Researcher: The target is the phosphocarrier protein HPr from Clostridia: MIERSFILKDEMGLHARPAAMLMVRMLHVSSSVEIICGDRRADGKDVMSIMAMNTVAGDEVTFRIDGPDEDAAMKEVESVLAADA

The starting design is a 94-residue minibinder: LSPRERELRRIQAEGWERYRRAFVRDVTPIPYAYPTAEVINRMIEPLRGVTRFKLTVRRLRRQGRLTREILLAEIRRMERIFRRLVRALRRAIQ

Predicted complex (target, then binder):
Amino acid sequence: MIERSFILKDEMGLHARPAAMLMVRMLHVSSSVEIICGDRRADGKDVMSIMAMNTVAGDEVTFRIDGPDEDAAMKEVESVLAADA
Amino acid sequence: LSPRERELRRIQAEGWERYRRAFVRDVTPIPYAYPTAEVINRMIEPLRGVTRFKLTVRRLRRQGRLTREILLAEIRRMERIFRRLVRALRRAIQ
Repeated sequence: MIERSFILKDEMGLHARPAAMLMVRMLHVSSSVEIICGDRRADGKDVMSIMAMNTVAGDEVTFRIDGPDEDAAMKEVESVLAADA
Repeated sequence: LSPRERELRRIQAEGWERYRRAFVRDVTPIPYAYPTAEVINRMIEPLRGVTRFKLTVRRLRRQGRLTREILLAEIRRMERIFRRLVRALRRAIQ
């Protein structure tokens, strides 16, 4: 299990496009992917749960990834979020 | 909260959860057969519809204009857009 935190830069946070990119990429990994923002949690493989967190720019989100391909999965997450970093 | 506001919040929560379950059940399995970029592009419009729903309901509530009938109509509109997406994706597979 690995964790990494990111500060969201997009004014609308994890809105439609970044949420869809996350879900589609995480569906291809074997590891479980949990996204945490304060008291709210989302499944990285469930786009609707990601959008339900209602994140905005400046929010700190933590990805908790656990599984055989967790390192590769975290690199995918970094790629999606680095476009805004 | 007033009884009216509690009912509106209940209707909104039920509509959201119904849409989320339908998305997970009906849409999540489809993307494996397509290039990742195509799947993402086809999902964006329905997901923007979800954002529009949330913003519209919030605006009407702030203005004191949100009614049961309006909320149900907005939920049905969002569901119609979603069903159209699912049909389009299923046709593309065949």

Where do they meet?

Modeller: On a mostly helical, hydrophobic face of HPr. Target A16, A20, M23, V24 and L27 form one part, and target V47, M48, M51 and A52 the other, with the target's charged R17 and D46 alongside. The binder covers this face with its first two helices. All structures and binding outcomes here are computed predictions, not laboratory measurements. Each round mutates the best binder so far, called the template.

Researcher: Binder W16 in helix 1 rests on target M48 and A52, and binder M43 in helix 2 on target A20 and M23. What's the binding outcome of W16->Q with M43->T?

Modeller: A predicted reduction, so the template stays. The binder can't be placed with confidence, plausibly because two hydrophobic contact residues become smaller and polar.

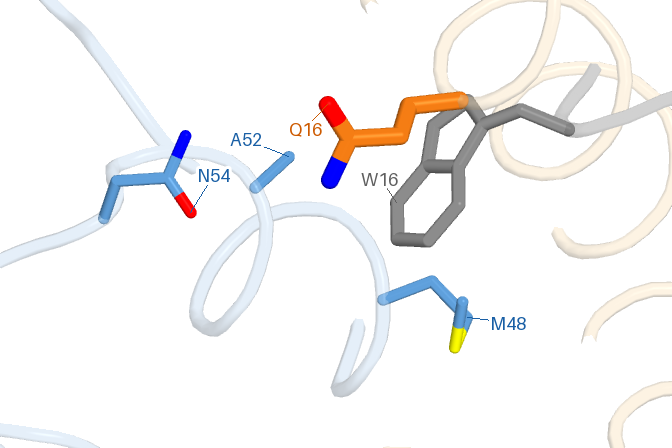
Binder W16->Q near target M48, A52 and N54, with the old side chain gray, the new one orange and target residues blue. Here and below, any dashes link polar atoms that lie close in one sampled model; some don't hold up in repeat predictions, and the text doesn't count them.

Researcher: Binder W16 touches target M48 and A52, binder V50 touches target M48, and binder V24 and N41 have no steady partner. What do W16->I, V24->R, N41->S and V50->M do to the strength of the complex?

Modeller: Nothing notable in the prediction, and none is kept. Binder R24 forms a salt bridge with target D46, and binder M50 still meets target M48. Binder I16 and S41 make no lasting contact, and binder K54 loses its hydrogen bond to the target M51 backbone. Gains and losses may cancel.

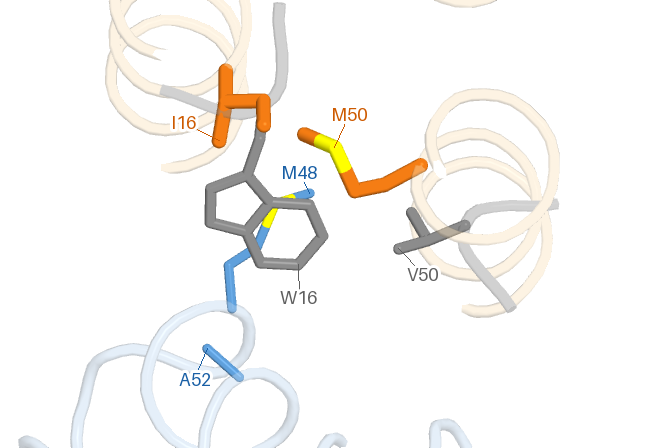
Binder V50->M and W16->I beside target M48 and A52.

Researcher: Binder L47 sits among target A16, V47 and M51, while binder K54 hydrogen-bonds to target M51 and N54. If the template acquires L47->V and K54->R, plus W16->S over target M48 and N41->G at an unengaged position, which way would binding move?

Modeller: Downward, the prediction says, with no reliable pose. Shortening binder residues 16 and 47 may leave hydrophobic target surface uncovered, though no mutation is tested alone.

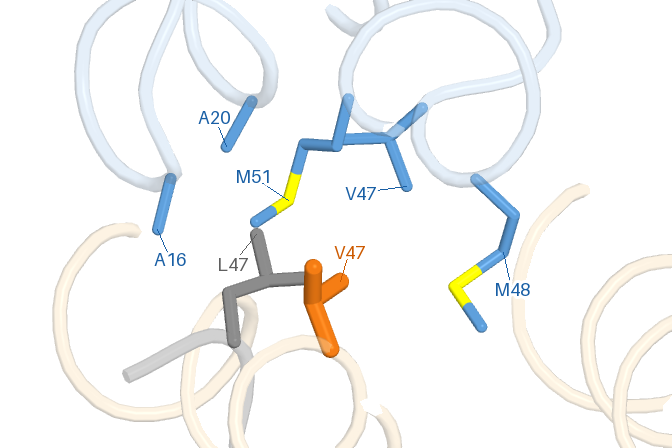
Binder L47->V among target A16, A20, V47, M48 and M51.

Researcher: Binder R20 lies against target M48, and binder T36 is in a loop without steady target contact. True or false: R20->K with T36->S would boost affinity.

Modeller: False; predicted affinity goes down and the placement becomes uncertain. Lysine keeps the charge, so arginine's reach and flat end group may matter, or the loop may be sensitive.

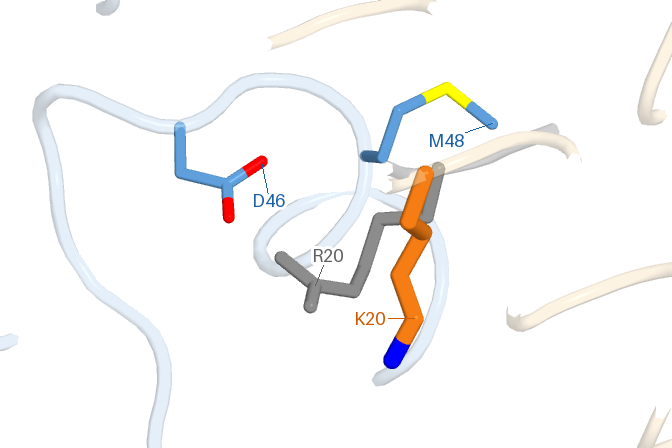
Binder R20->K, laid onto the template's pose, near target D46 and M48.

Researcher: Binder T28 touches target L27, while binder V39 in helix 2 has no regular partner. What's the outcome of T28->L and V39->W?

Modeller: Weaker predicted binding, and no dependable pose. Both side chains grow, so crowding is a possible cause.

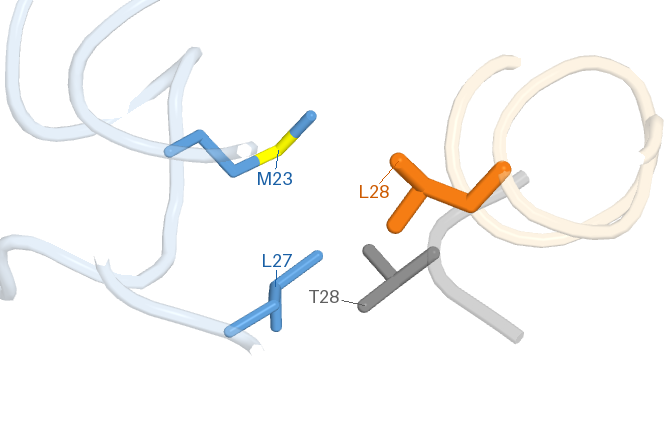
Binder T28->L beside target M23 and L27.

Researcher: In helix 1, binder F23 covers target V47 and binder Y32 covers target L27. What do F23->A and Y32->F do to the complex?

Modeller: They are predicted to weaken it, leaving the binder's position unresolved. Losing a whole ring at binder 23 seems the greater disruption, but the lost tyrosine hydroxyl could contribute.

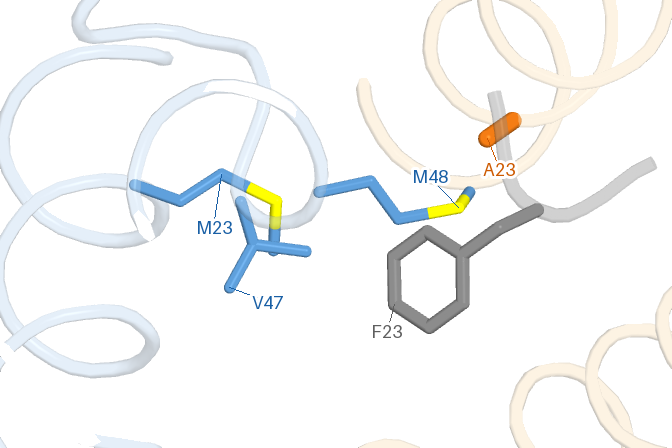
Binder F23->A facing target M23, V47 and M48.

Researcher: Binder R20 contacts target M48, and binder I40 contacts target V24. With R20->V and I40->L, where would binding move?

Modeller: Downward in the model, so the starting design remains the template. No trustworthy pose emerges. Valine may be too short to reach target M48, and it suits a helix less well than arginine.

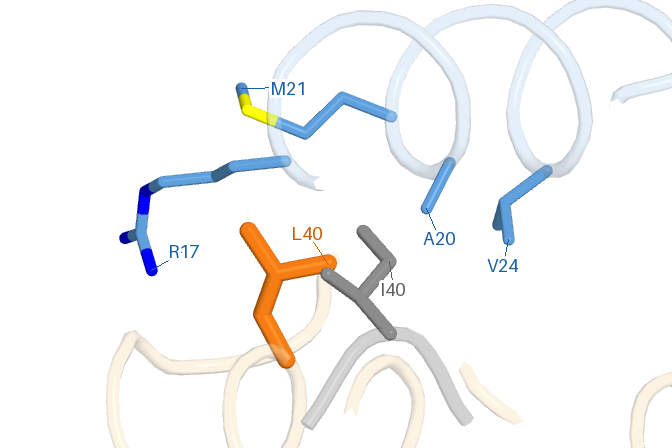
Binder I40->L near target R17, A20, M21 and V24.

Researcher: Take binder I40 again, on target V24, and its unengaged neighbour N41. True or false: I40->T with N41->E would raise affinity.

Modeller: True, predicted affinity goes up, and this becomes the template. Binder E41 makes a salt bridge with target R17, binder T40 only grazes target V24, and binder P31 now meets target L27. The charge pair is the likeliest benefit, although the mutations come together.

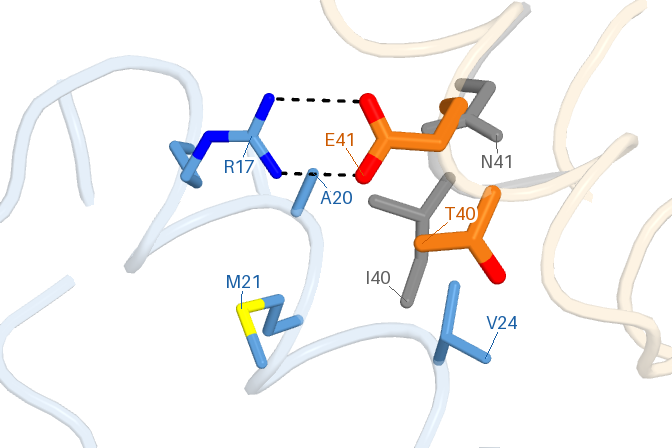
Binder I40->T and N41->E with target R17, A20, M21 and V24.

Researcher: Now binder Y32 touches target L27 and H28, its backbone hydrogen-bonding to the latter. Binder M43 meets target M23, binder R48 is near the like-charged target R17, and binder V50 covers target M48 and M51. What comes of Y32->F, M43->I, R48->M and V50->E?

Modeller: A large reduction in predicted binding, with no credible pose. Placing glutamate against two methionines may cost more than removing the repulsion saves, but the other mutations could share the blame.

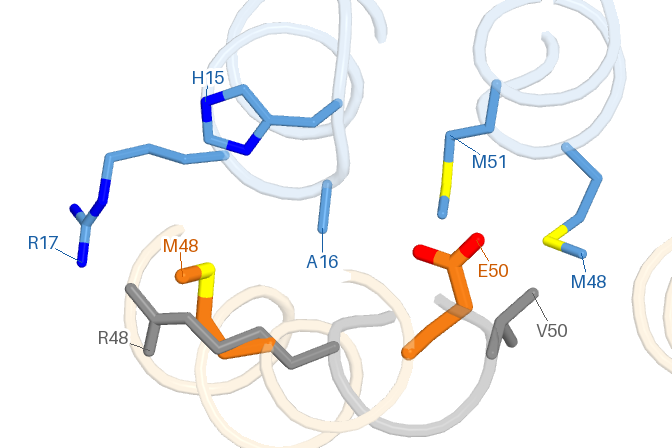
Binder V50->E and R48->M near target H15, A16, R17, M48 and M51.

Researcher: Binder P31 rests on target V24 and L27, and binder K54 hydrogen-bonds to target N54 and the target M51 backbone. What do P31->V and K54->T do to the complex?

Modeller: They strengthen it greatly in the prediction, and both are kept. Binder V31 spans target M23, V24 and L27, while binder T54 just brushes target N54. Binder T51 gains a hydrogen bond to target H15, and target M23 trades binder M43 for binder T28. Valine offers a branched hydrophobic group and the backbone NH that proline lacks, which may help helix 1 settle. Shortening residue 54 may also help reseat the binder.

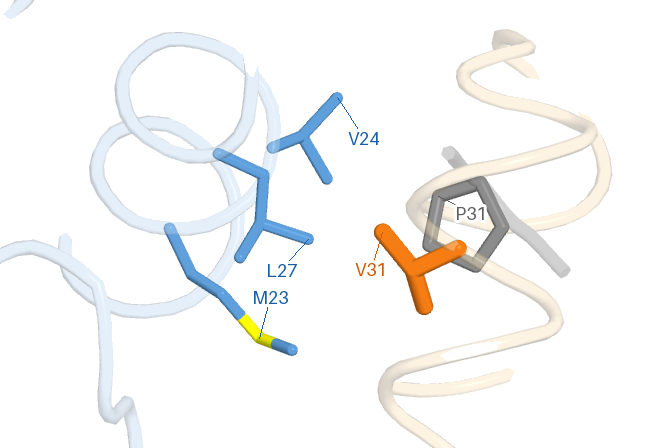
Binder P31->V against target M23, V24 and L27.

Researcher: Binder R20 now bridges to target D46 while lying on target M48. Binder T28, V31 and Y32 together cover target M23, V24, L27 and H28. Given R20->Y, T28->L, V31->K and Y32->Q, which way would binding go?

Modeller: Sharply downward, by prediction, and the binder has no convincing placement. Tyrosine can't form the salt bridge, and lysine brings charge to a hydrophobic patch, so helix 1 probably loses several supports.

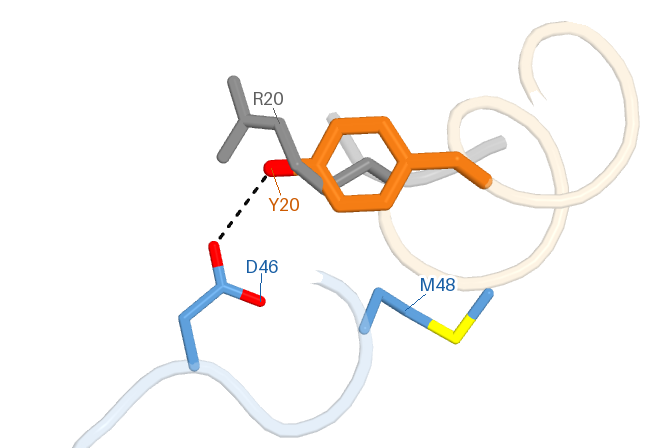
Binder R20->Y beside target D46 and M48.

Researcher: Binder T40 only skims target A20, M21 and V24, and binder P46 in helix 2 has no steady contact. True or false: T40->I with P46->F would boost affinity.

Modeller: True, modelled affinity rises, giving a new template. Binder I40 again rests on target V24, while binder F46 hardly reaches target M48. Binder M43 gains target A20 and M23, and binder I44 gains target A20, though binder Y19, T28 and V31 each lose a contact. Restoring a hydrophobic side chain and removing a mid-helix proline may both seat helix 2 better.

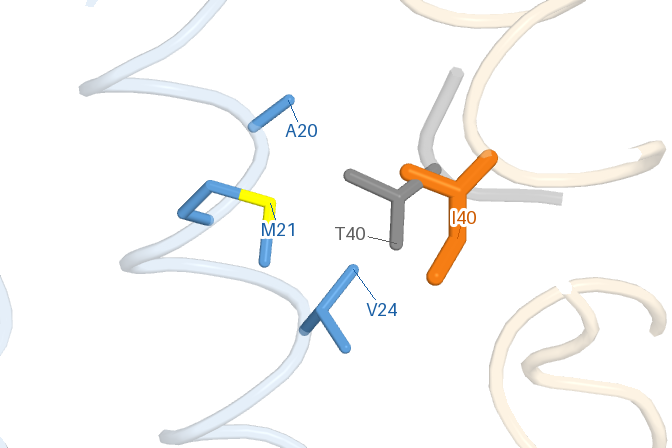
Binder T40->I near target A20, M21 and V24.

Researcher: Binder W16 covers target M48, M51 and A52. Binder Y19 grazes target M48, binder V24 grazes target D46, and binder I81 in helix 3 is off the interface. What's the outcome of W16->Y, Y19->V, V24->L and I81->L?

Modeller: A predicted improvement, and all four carry forward. Binder Y16 lies on target M48 and A52 and hydrogen-bonds to the former's backbone. Binder V19 settles against target M48 and binder L24 against target D46, while binder L81 stays unengaged. The hydrogen bond and closer fit plausibly add up.

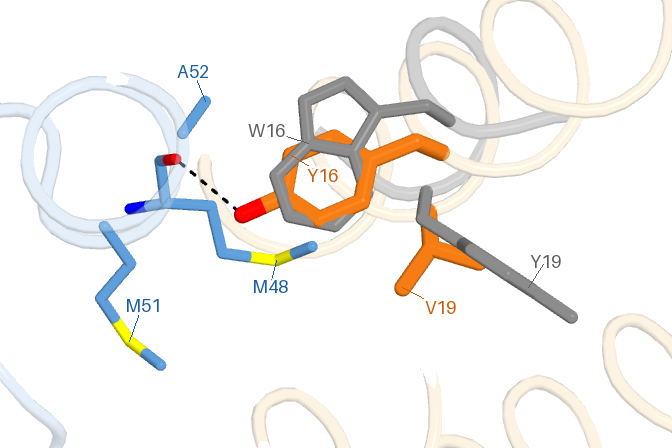
Binder W16->Y and Y19->V around target M48, M51 and A52.

Researcher: Binder V31 touches target M23 and L27, and binder Y32 holds target L27 and H28. What do V31->F and Y32->M do to the strength of the complex?

Modeller: Nothing notable is predicted, so the template stands. Binder F31 meets target V24 and L27, and binder M32 keeps both neighbours without the backbone hydrogen bond. Binder F23 loses target M48, and binder M43 loses target A20. This edge seems to accept other hydrophobic shapes.

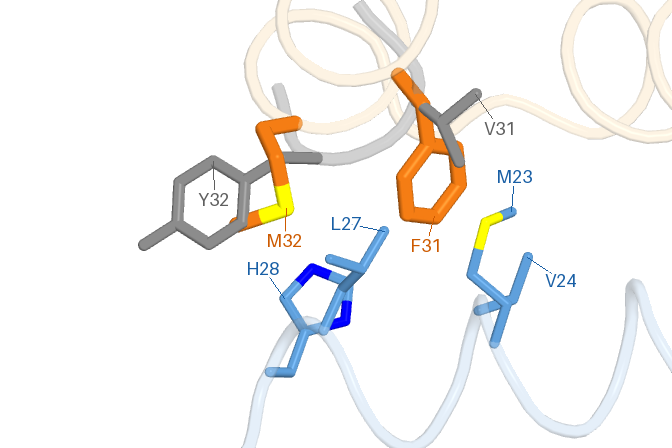
Binder V31->F and Y32->M beside target M23, V24, L27 and H28.

Researcher: Binder R20 pairs with target D46 and touches target M48, while binder F23 spans target M23, V47 and M48. If the template takes R20->N and F23->N, where would binding move?

Modeller: Far downward in the prediction, with no secure pose. Short, neutral, polar asparagine probably replaces neither the salt bridge nor the ring's packing.

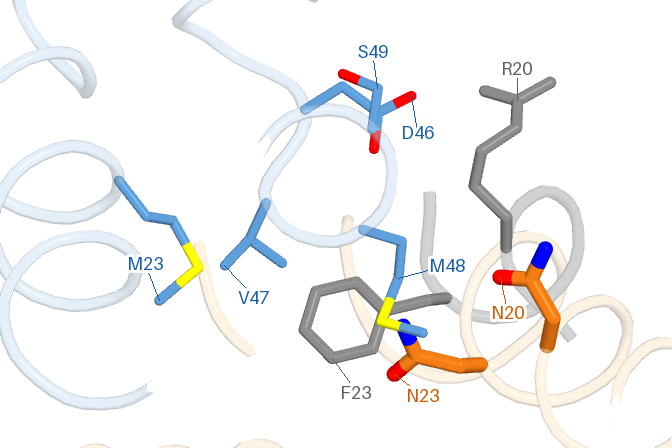
Binder R20->N and F23->N facing target M23, D46, V47, M48 and S49.

Researcher: Binder Y16 hydrogen-bonds to the target M48 backbone, and binder L47 nestles among target A16, V47 and M51. True or false: Y16->F with L47->F would raise affinity.

Modeller: False; predicted affinity falls steeply. Binder F16 keeps its packing but loses the hydrogen bond. Binder F47 adds target A20, and binder T28 regains target M23. The missing hydroxyl, an oversized ring at binder 47, or both could be responsible.

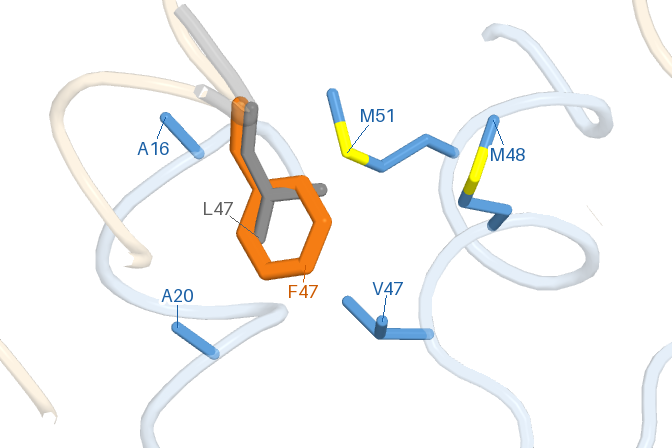
Binder L47->F among target A16, A20, V47, M48 and M51.

Researcher: With binder Y32 on target L27 and H28, and binder L47 in that same hollow, what's the outcome of Y32->H and L47->Y?

Modeller: A large predicted reduction. Binder H32 preserves tyrosine's contacts, binder Y47 adds target A20 and M48, and binder F23 loses target M48. The ring at binder 47 may disturb neighbouring packing, and its hydroxyl may suit the nonpolar surroundings poorly.

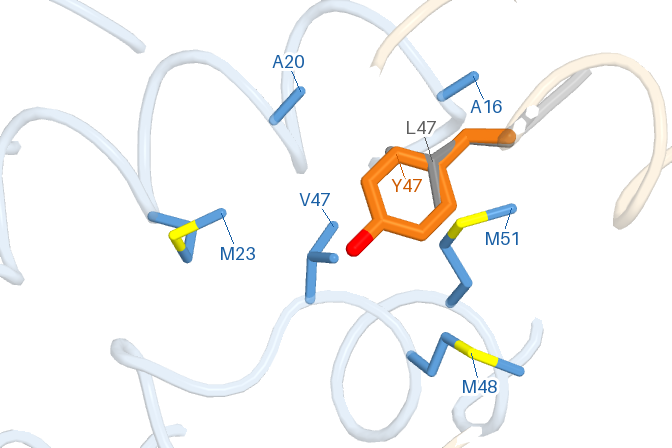
Binder L47->Y with target A16, A20, M23, V47, M48 and M51.

Researcher: From those same contacts at binder Y32 and L47, what do Y32->Q and L47->F do to the complex?

Modeller: They weaken it greatly in the model. Binder Q32 trades its old contacts for a hydrogen bond to the target L27 backbone. Binder F47 adds target A20 and M48, and binder F23 again loses target M48. All three variants with a ring at binder 47 fare badly, suggesting a size limit, though each carries another mutation.

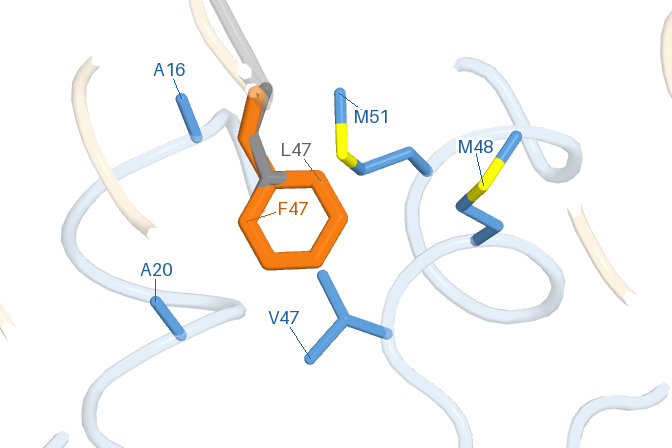
Binder L47->F beside target A16, A20, V47, M48 and M51.

Researcher: Binder R20 and L24 both meet target D46, binder Y32 lies on target L27 and H28, and binder L47 on target A16, V47 and M51. With R20->H, L24->H, Y32->L and L47->M, which way would binding move?

Modeller: Downward, as predicted, so none is kept. Binder H20 adds target S49 but has a hydrogen bond to target D46 in place of the salt bridge, and binder H24 disengages. Binder L32 retains tyrosine's contacts, and binder T28 gains target M23. Binder M47 picks up target M48 as binder V50 loses it. Poorer pairing around target D46 is a plausible cause.

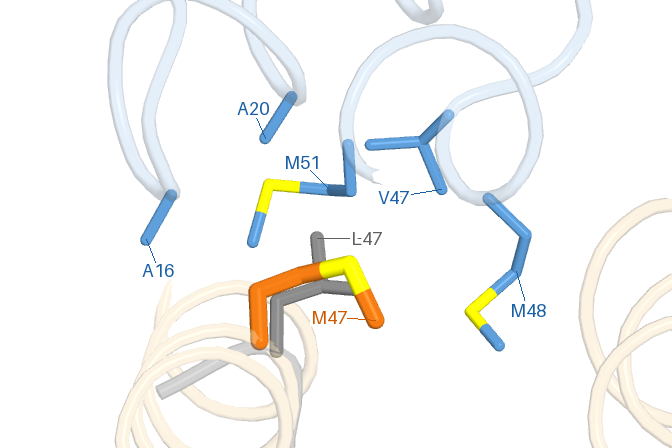
Binder L47->M near target A16, A20, V47, M48 and M51.

Researcher: Which design ranks best overall?

Modeller: The one carrying W16->Y, Y19->V, V24->L, P31->V, N41->E, P46->F, K54->T and I81->L, with binder 40 back at isoleucine. It has a confidently modelled interface and is predicted to bind far better than the start: LSPRERELRRIQAEGYERVRRAFLRDVTPIVYAYPTAEVIERMIEFLRGVTRFTLTVRRLRRQGRLTREILLAEIRRMERLFRRLVRALRRAIQ

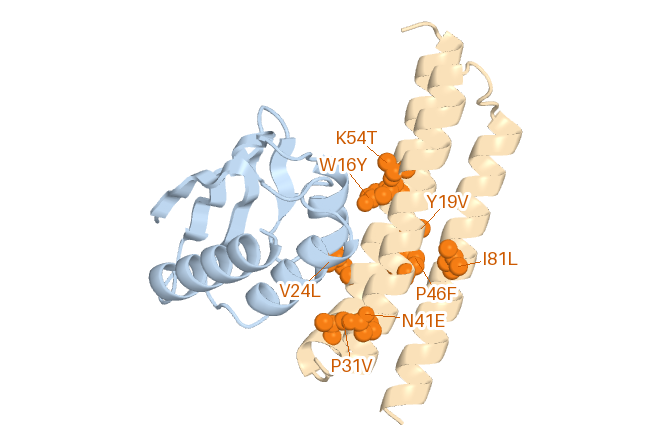
The final complex, with the target pale blue, the binder pale orange and side chains that differ from the start as orange spheres.

Researcher: So what does this target want from a binder?

Modeller: The predictions favor a fitted hydrophobic centre flanked by two salt bridges, though the mutations come in groups and individual roles are inferred. Binder F23 supplies a ring over target M23, V47 and M48, and binder L47 a medium aliphatic chain among target A16, V47 and M51. Binder Y16, V19 and V50 surround target M48, with the tyrosine bonding to its backbone. Hydrophobic binder V31, I40, M43 and I44 cover the target helix from A20 to L27, with binder T28 and Y32 at its end. For charge, the predictions favor arginine at binder 20 opposite target D46 and glutamate at binder 41 opposite target R17.

They disfavor rings at binder 47, small or polar residues at binder 23, replacing binder R20, and charges at binder 31 or 50. Designs without the helical prolines at binder 31 and 46 also rank higher. Fit appears to count for more than bulk, since a larger side chain can touch more of HPr while predicted binding falls.